The binder covered a basic, partly helical surface near the N-terminus of an RNA-binding S4 domain-containing protein from Bacteroidota, and in the starting model it also lay against the target's C-terminal stretch. All structures and effects described here came from computation, and none was checked by experiment.

Target sequence: MRVDKFLWAVRVFKTRSMASQHCREGKVFVDGKAVKPAREVKVGEVVNVRKGAVTFSYEVVSFPRSRVGAALVPDHMRDVTAPEEKEKLEMIRLAQQDRPKGVGRPTKRDRRDWEKAFRS

The starting design, a three-helix minibinder of 65 residues: SEEREREVREIARWDAEDLAEENPEMTPEEIYRQAVSDYAELMLPERELRIFREELRRFLRRRYQ

Folding the sequences together gives this model.
């Protein structure tokens, strides 16, 4: 199974586009090497995913047919992220509690494009 | 490149199909808006976003007509 599809299927990424792009940015590693989106993973391999300052580590348990519900994720992937990385994540989360998040998405152009497609 | 354009078109079809399968109640307009919004967050070149939108519209028109 392609690594980008696997990461999407076990809900590490919201879309296949996001998973694929993360690989293209050199932020996904197997055996210490950055991998391309099309790299096929094997059961027992550990996929390392860098998100900001934190590297998450996921062991491939089995291959789902498609994207699975959150309750089924453990049947296919085991989170083996190092404790040091979990500590980084907690420190980042605590630092962000005092900052409001911006901001809506710019969506007006998208609506006009859709309307154009269906008027013809 | 042509290889990249093919990848972007393939990804547009995958994202749309995945949304449709996970959300059978979503309209094609809702699928279009959500898929474009998610792809735009990647901040890729405008050319790639344009190709993504073109293929997304084509795919959804075929699927829902």
């Amino acid at each position: 199974m392609r690594v980008d599809k696997f990461l999407w299927a076990v809900r590490v990424f919201k879309t296949r586009s996001m998973a694929s792009q993360h690989c293209r940015e050199g932020k996904v590693f197997v055996d210490g090497k950055a991998v391309k989106p099309a790299r096929e993973v094997k059961v027992g391999e550990v996929v390392n995913v860098r998100k900001g300052a934190v590297t998450f580590s996921y062991e491939v348990v089995s291959f789902p047919r498609s994207r699975v519900g959150a309750a089924l994720v453990p049947d296919h992937m085991r989170d083996v992220t190092a404790p040091e990385e979990k500590e980084k994540l907690e420190m980042i989360r605590l630092a962000q509690q005092d900052r409001p998040k911006g901001v809506g998405r710019p969506t007006k152009r998208d609506r006009r494009d859709w309307e154009k497609a269906f008027r013809s | 490149s042509e290889e990249r354009e093919r990848e972007v078109r393939e990804i547009a079809r995958w994202d749309a199909e995945d949304l449709a399968e996970e959300n059978p109640e979503m309209t094609p307009e809702e699928i279009y808006r959500q898929a474009v919004s998610d792809y735009a967050e990647l901040m890729l070149p405008e050319r790639e976003l344009r190709i993504f939108r073109e293929e997304l519209r084509r795919f959804l028109r075929r699927r829902y007509q």

Each step made substitutions in the baseline, the best design up to that point. The first combined D18N and L44A. Binder Asp18, in helix 1, had rested against target Trp8 and formed a salt bridge with Arg16, while the binder's loop residue Leu44 touched target Gln21. Predicted binding was far weaker, and the variant had no reliable placement. Losing either the charge or the nonpolar contact could have been responsible.

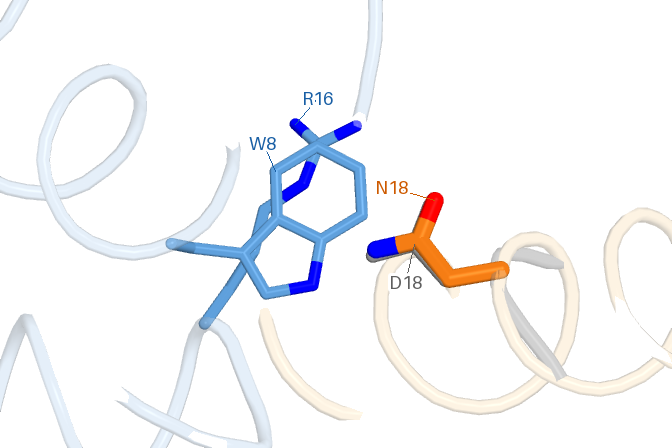
D18N overlaid on the earlier pose, with the old side chain gray, the new one orange, and target Trp8 and Arg16 blue. Each close-up shows one of several predicted models, with close polar atoms joined by dashes; the discussion ignores those that don't recur across predictions.

The next step made E29R and Q34L in helix 2, where Glu29 had leaned on target Trp114 and Gln34 had grazed target Lys14. The modelled interaction got much weaker. No dependable pose emerged; an arginine may have been unwelcome near the target's many basic residues, though its effect was not isolated.

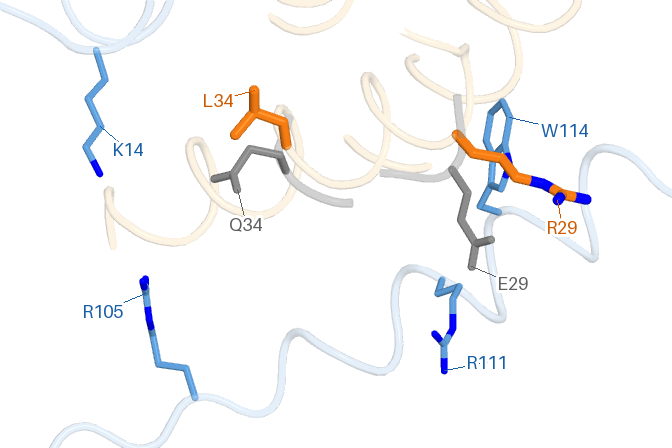
E29R and Q34L with target Lys14, Arg105, Arg111 and Trp114.

E46P replaced a helix 3 glutamate that had paired with target Arg109. Predicted binding fell sharply, leaving the binder's position uncertain. Proline removed the charge and lacked a backbone amide hydrogen, so it may also have disturbed the helix.

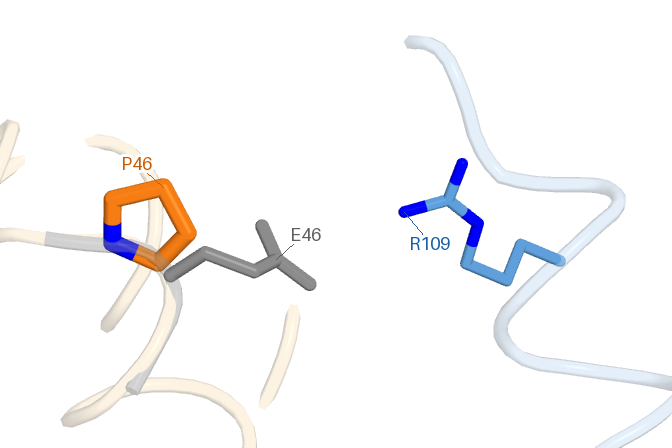
E46P overlaid on the earlier pose beside target Arg109.

D18I and L42H changed the aspartate facing target Trp8 and Arg16, and a helix 2 leucine lying across target Ser17, Met18 and Gln21. The result was a far weaker modelled interaction with no settled arrangement. Both variants lacking Asp18 thus fared badly, which suggested a role for its charge, but each carried a second substitution.

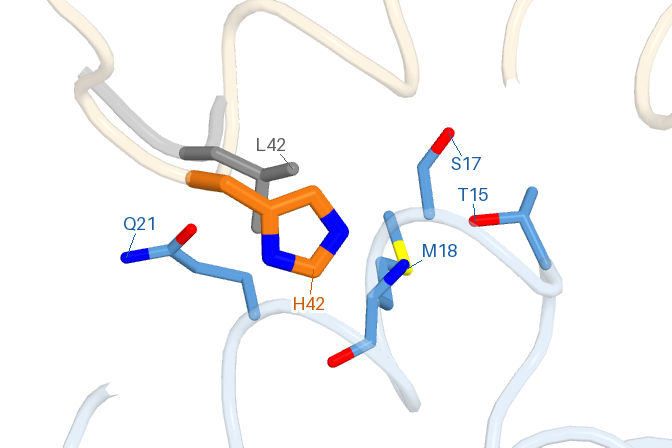
L42H overlaid on the earlier pose near target Ser17, Met18 and Gln21.

E21L altered a helix 1 glutamate that had only brushed target Ser66. Predicted binding became much weaker, and the binder could not be placed with confidence. So slight a contact did not explain the loss, although the acid may have contributed longer-range attraction to the basic surface.

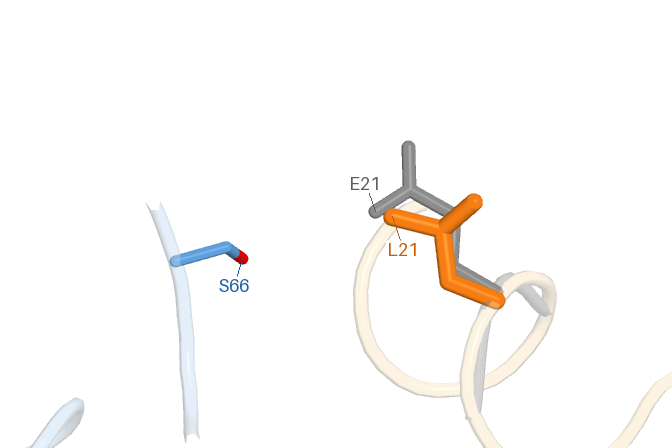
E21L overlaid on the earlier pose beside target Ser66.

R4I came together with Y32S. Binder Arg4 had lain against the like-charged target Arg24, and binder Tyr32 against target Asp110, Asp113 and Trp114. The modelled interaction weakened greatly, and the pose was unresolved. Any relief from repulsion was perhaps outweighed by lost packing at one or both positions.

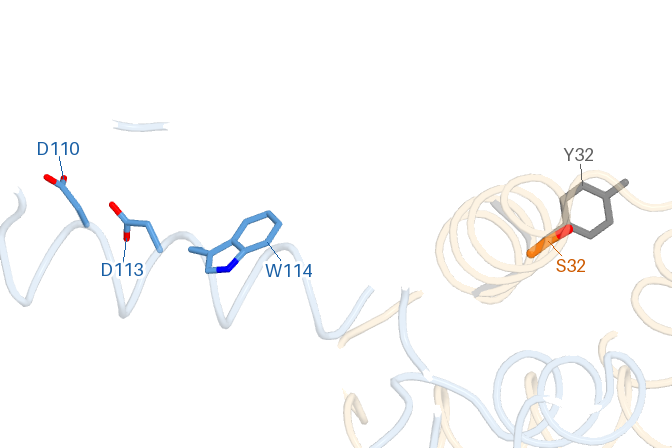
Y32S with target Asp110, Asp113 and Trp114.

L42I and R53L followed. Binder Leu42 had covered target Ser17, Met18 and Gln21, while binder Arg53 touched target Arg109 and formed salt bridges with Asp110 and Asp113. Predicted binding was far weaker, with no trustworthy complex to inspect. The missing salt bridges and the different shape of a beta-branched isoleucine were both plausible causes.

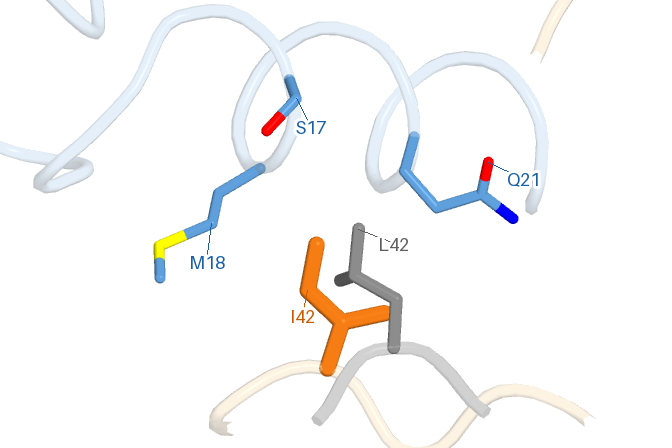
L42I with target Ser17, Met18 and Gln21.

D38Y replaced a helix 2 aspartate that had touched target Lys14, Thr15 and Met18 and formed a salt bridge with the lysine. Predicted binding was stronger, and this variant became the baseline. Tyr38 kept the same neighbours without the salt bridge, and binder Asp18 gained packing against target Arg16. A broad ring probably suited the methionine and the aliphatic part of the lysine better than a short carboxylate had.

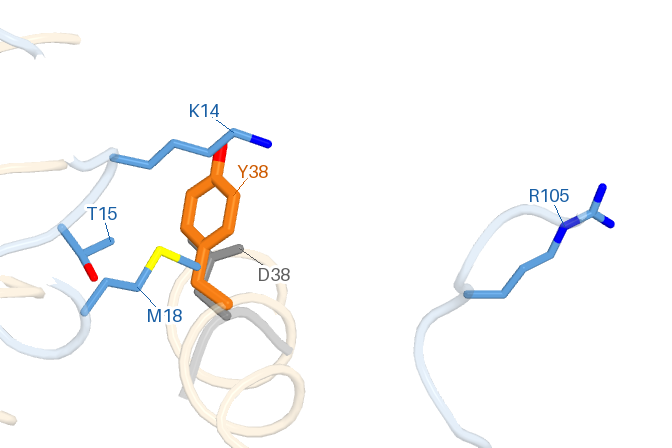
D38Y with target Lys14, Thr15, Met18 and Arg105.

On that baseline, E29L changed the glutamate resting on target Trp114. The modelled interaction got weaker. Leu29 still touched the tryptophan, but a salt bridge between binder Arg57 and target Asp113 disappeared. The extra hydrophobicity apparently offered little, though the contacts gave no firm explanation.

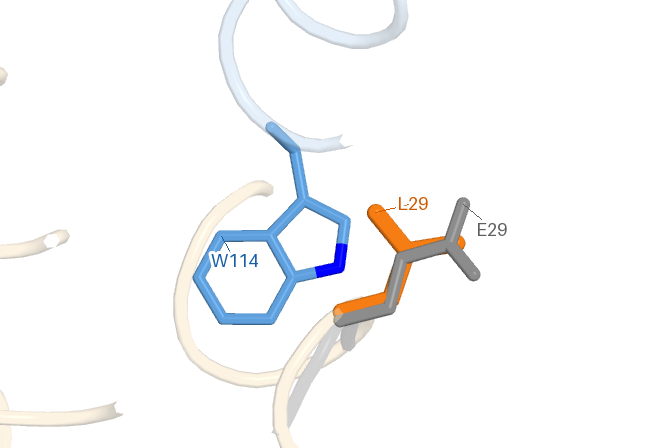
E29L beside target Trp114.

R4F and Q65N changed the arginine next to target Arg24 and the binder's terminal glutamine, which had no consistent partner. Predicted binding dropped steeply, and no reliable pose remained. As with R4I, a hydrophobic residue may have been ill suited to position 4, but neither substitution was tested alone.

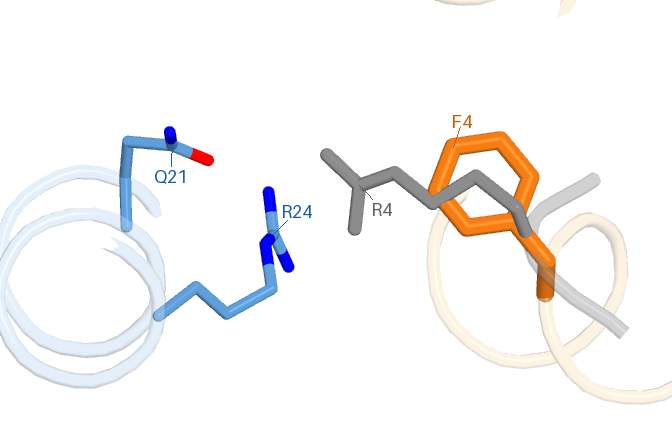
R4F with target Gln21 and Arg24.

E22Q took the charge from a helix 1 glutamate that bridged target Arg11 and Arg67 in the baseline. Weaker predicted binding followed. Gln22 still lay against Arg67, but the salt bridges were gone, as was one between binder Arg53 and target Asp113. Because the amide was close to the acid in size, the loss pointed to charge.

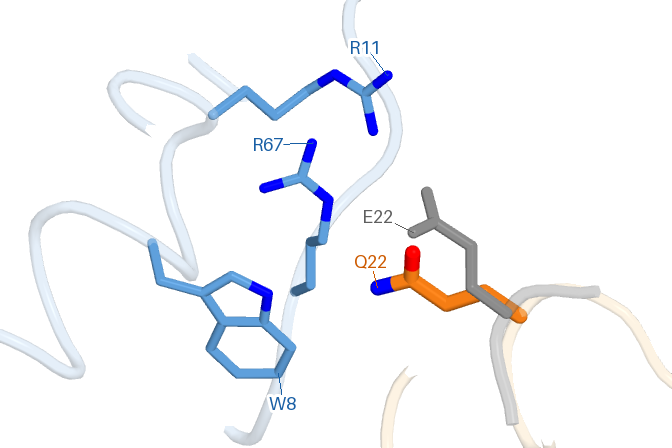
E22Q with target Trp8, Arg11 and Arg67.

E22K put a positive charge in place of that same partner of target Arg11 and Arg67. The modelled interaction became far weaker, without a clear binding position. Repulsion was the likely cause, consistent with the order at this site: acid first, neutral amide next, base last.

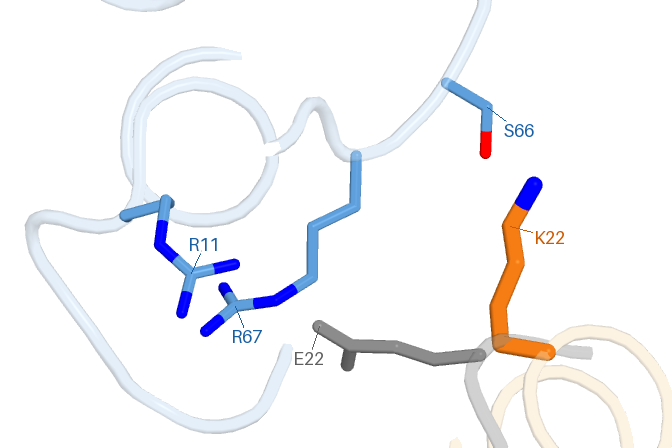
E22K with target Arg11, Ser66 and Arg67.

I11L and L60Y were made together. Binder Ile11, in helix 1, had touched target Ser17, and binder Leu60, in helix 3, had touched target Trp114. The modelled interaction got stronger, and both substitutions joined D38Y in the baseline. Leu11 reached target Ser20 as well as Ser17, whereas Tyr60 made no lasting contact and binder Arg57 lost its bridge to target Asp113. A better fit of leucine along the target helix was plausible, but the gain could not be assigned to either substitution.

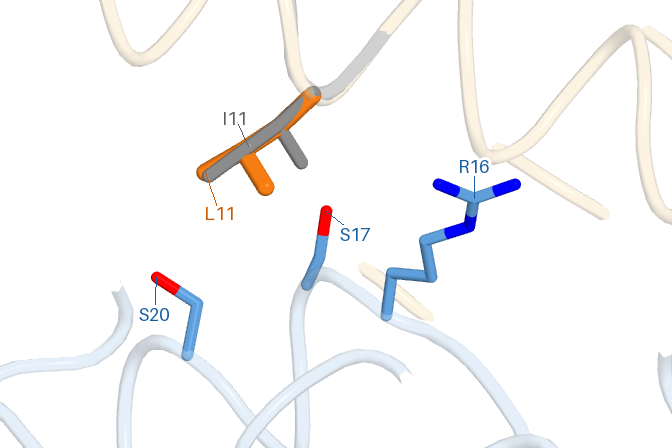
I11L with target Arg16, Ser17 and Ser20.

E29D shortened a glutamate that by then had no regular contact with the target. Predicted binding was essentially unchanged, and the baseline was kept. Asp29 also found no partner, while binder Glu21 lost a hydrogen bond to target Ser66. Keeping the charge at a position off the interface probably made the change tolerable.

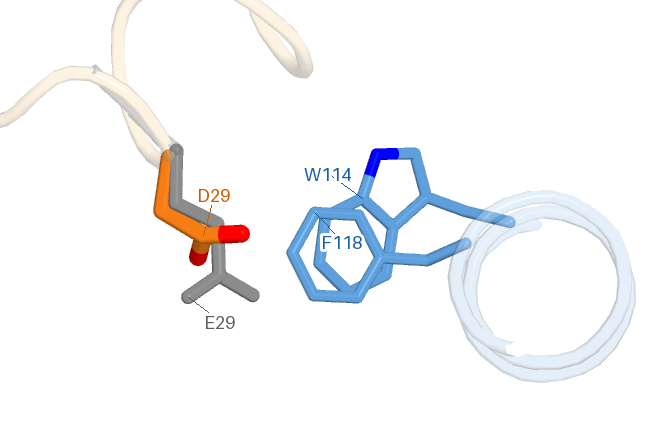
E29D near target Trp114 and Phe118, with the old binder overlaid on the new pose.

E7H replaced the helix 1 glutamate paired with target Arg24. Predicted binding weakened. His7 formed a hydrogen bond to target Ser20 instead, and binder Tyr60 met target Phe118, but binder Trp14 and Glu21 lost touch with target Arg2 and Ser66, respectively. The new contacts apparently did not repay the salt bridge and the other losses.

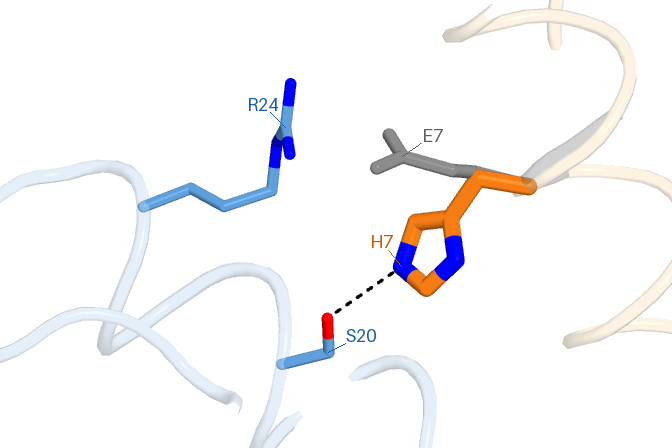
E7H near target Ser20 and Arg24, with the old binder overlaid on the new pose.

Y38R and F52I changed the tyrosine lying on target Lys14, Thr15 and Met18, and a helix 3 phenylalanine that had just reached target Ser17. The modelled interaction was much weaker and its geometry uncertain. Arginine may have been repelled by Lys14, or the smaller residue at position 52 may have loosened the binder's own packing.

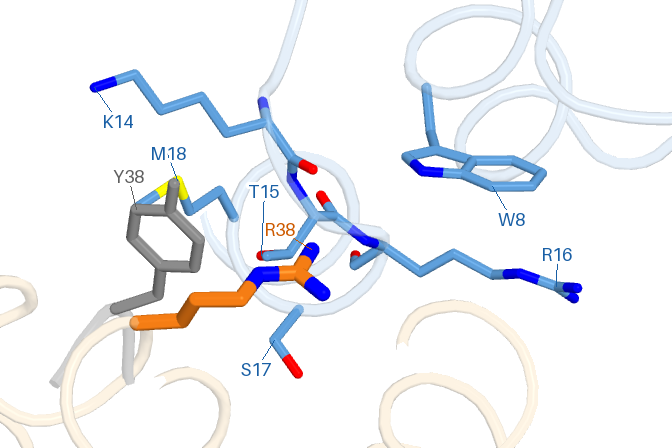
Y38R overlaid on the earlier pose near target Lys14, Thr15 and Met18.

Y38I, on its own, put an aliphatic side chain where the ring had met target Lys14, Thr15 and Met18. Predicted binding was far weaker. Ile38 retained Thr15 and Met18 but missed Lys14; elsewhere, binder Tyr60 gained contact with target Phe118 and binder Glu21 lost its bond to target Ser66. Hydrophobicity alone seemed insufficient without the reach and flat shape of tyrosine.

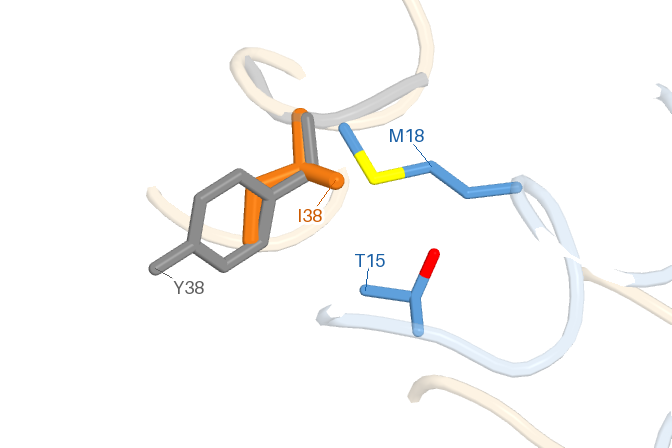
Y38I near target Thr15 and Met18, with the old binder overlaid on the new pose.

The best design carried I11L, D38Y and L60Y. Its predicted binding was far stronger than that of the starting design, and its interface was modelled with confidence.

Final sequence: SEEREREVRELARWDAEDLAEENPEMTPEEIYRQAVSYYAELMLPERELRIFREELRRFYRRRYQ

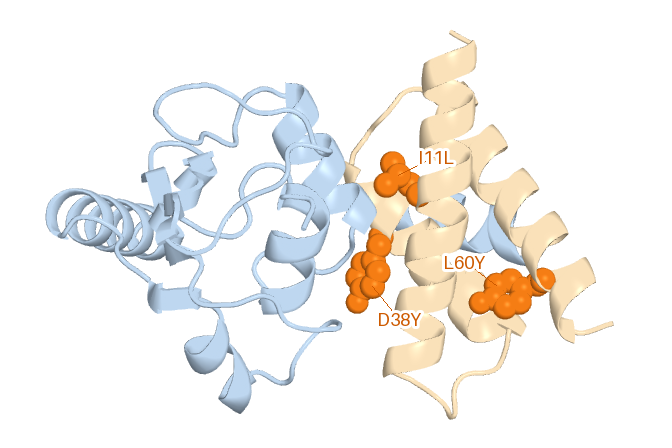
The final complex, with the target pale blue, the binder pale orange and the side chains from I11L, D38Y and L60Y as orange spheres.

The predictions favored an acidic face on binder helix 1, with Glu7 against target Arg24, Asp18 against Arg16, and Glu22 against Arg11 and Arg67. Single substitutions supported the acids at positions 7 and 22, along with Glu21 near target Ser66; the evidence for Asp18 came only from paired changes. Binder Asp15 hydrogen-bonded to target Ser17 and the backbone of Arg16 and Ser17, and binder Trp14 lay on target Arg2 and Arg16, though neither was varied.

Beside those charges, the models favored close packing over the target stretch from Lys14 to Gln21. The binder supplied it with an aromatic residue at 38, supported by Tyr39, Glu41 and leucines at 11, 42 and 44, while contacts with the target's C-terminal stretch did not persist in the final model. The predictions argued against removing the tested helix 1 acids, placing positive charge opposite the target's arginines, trading the ring at 38 for a short branched side chain, or putting proline at 46.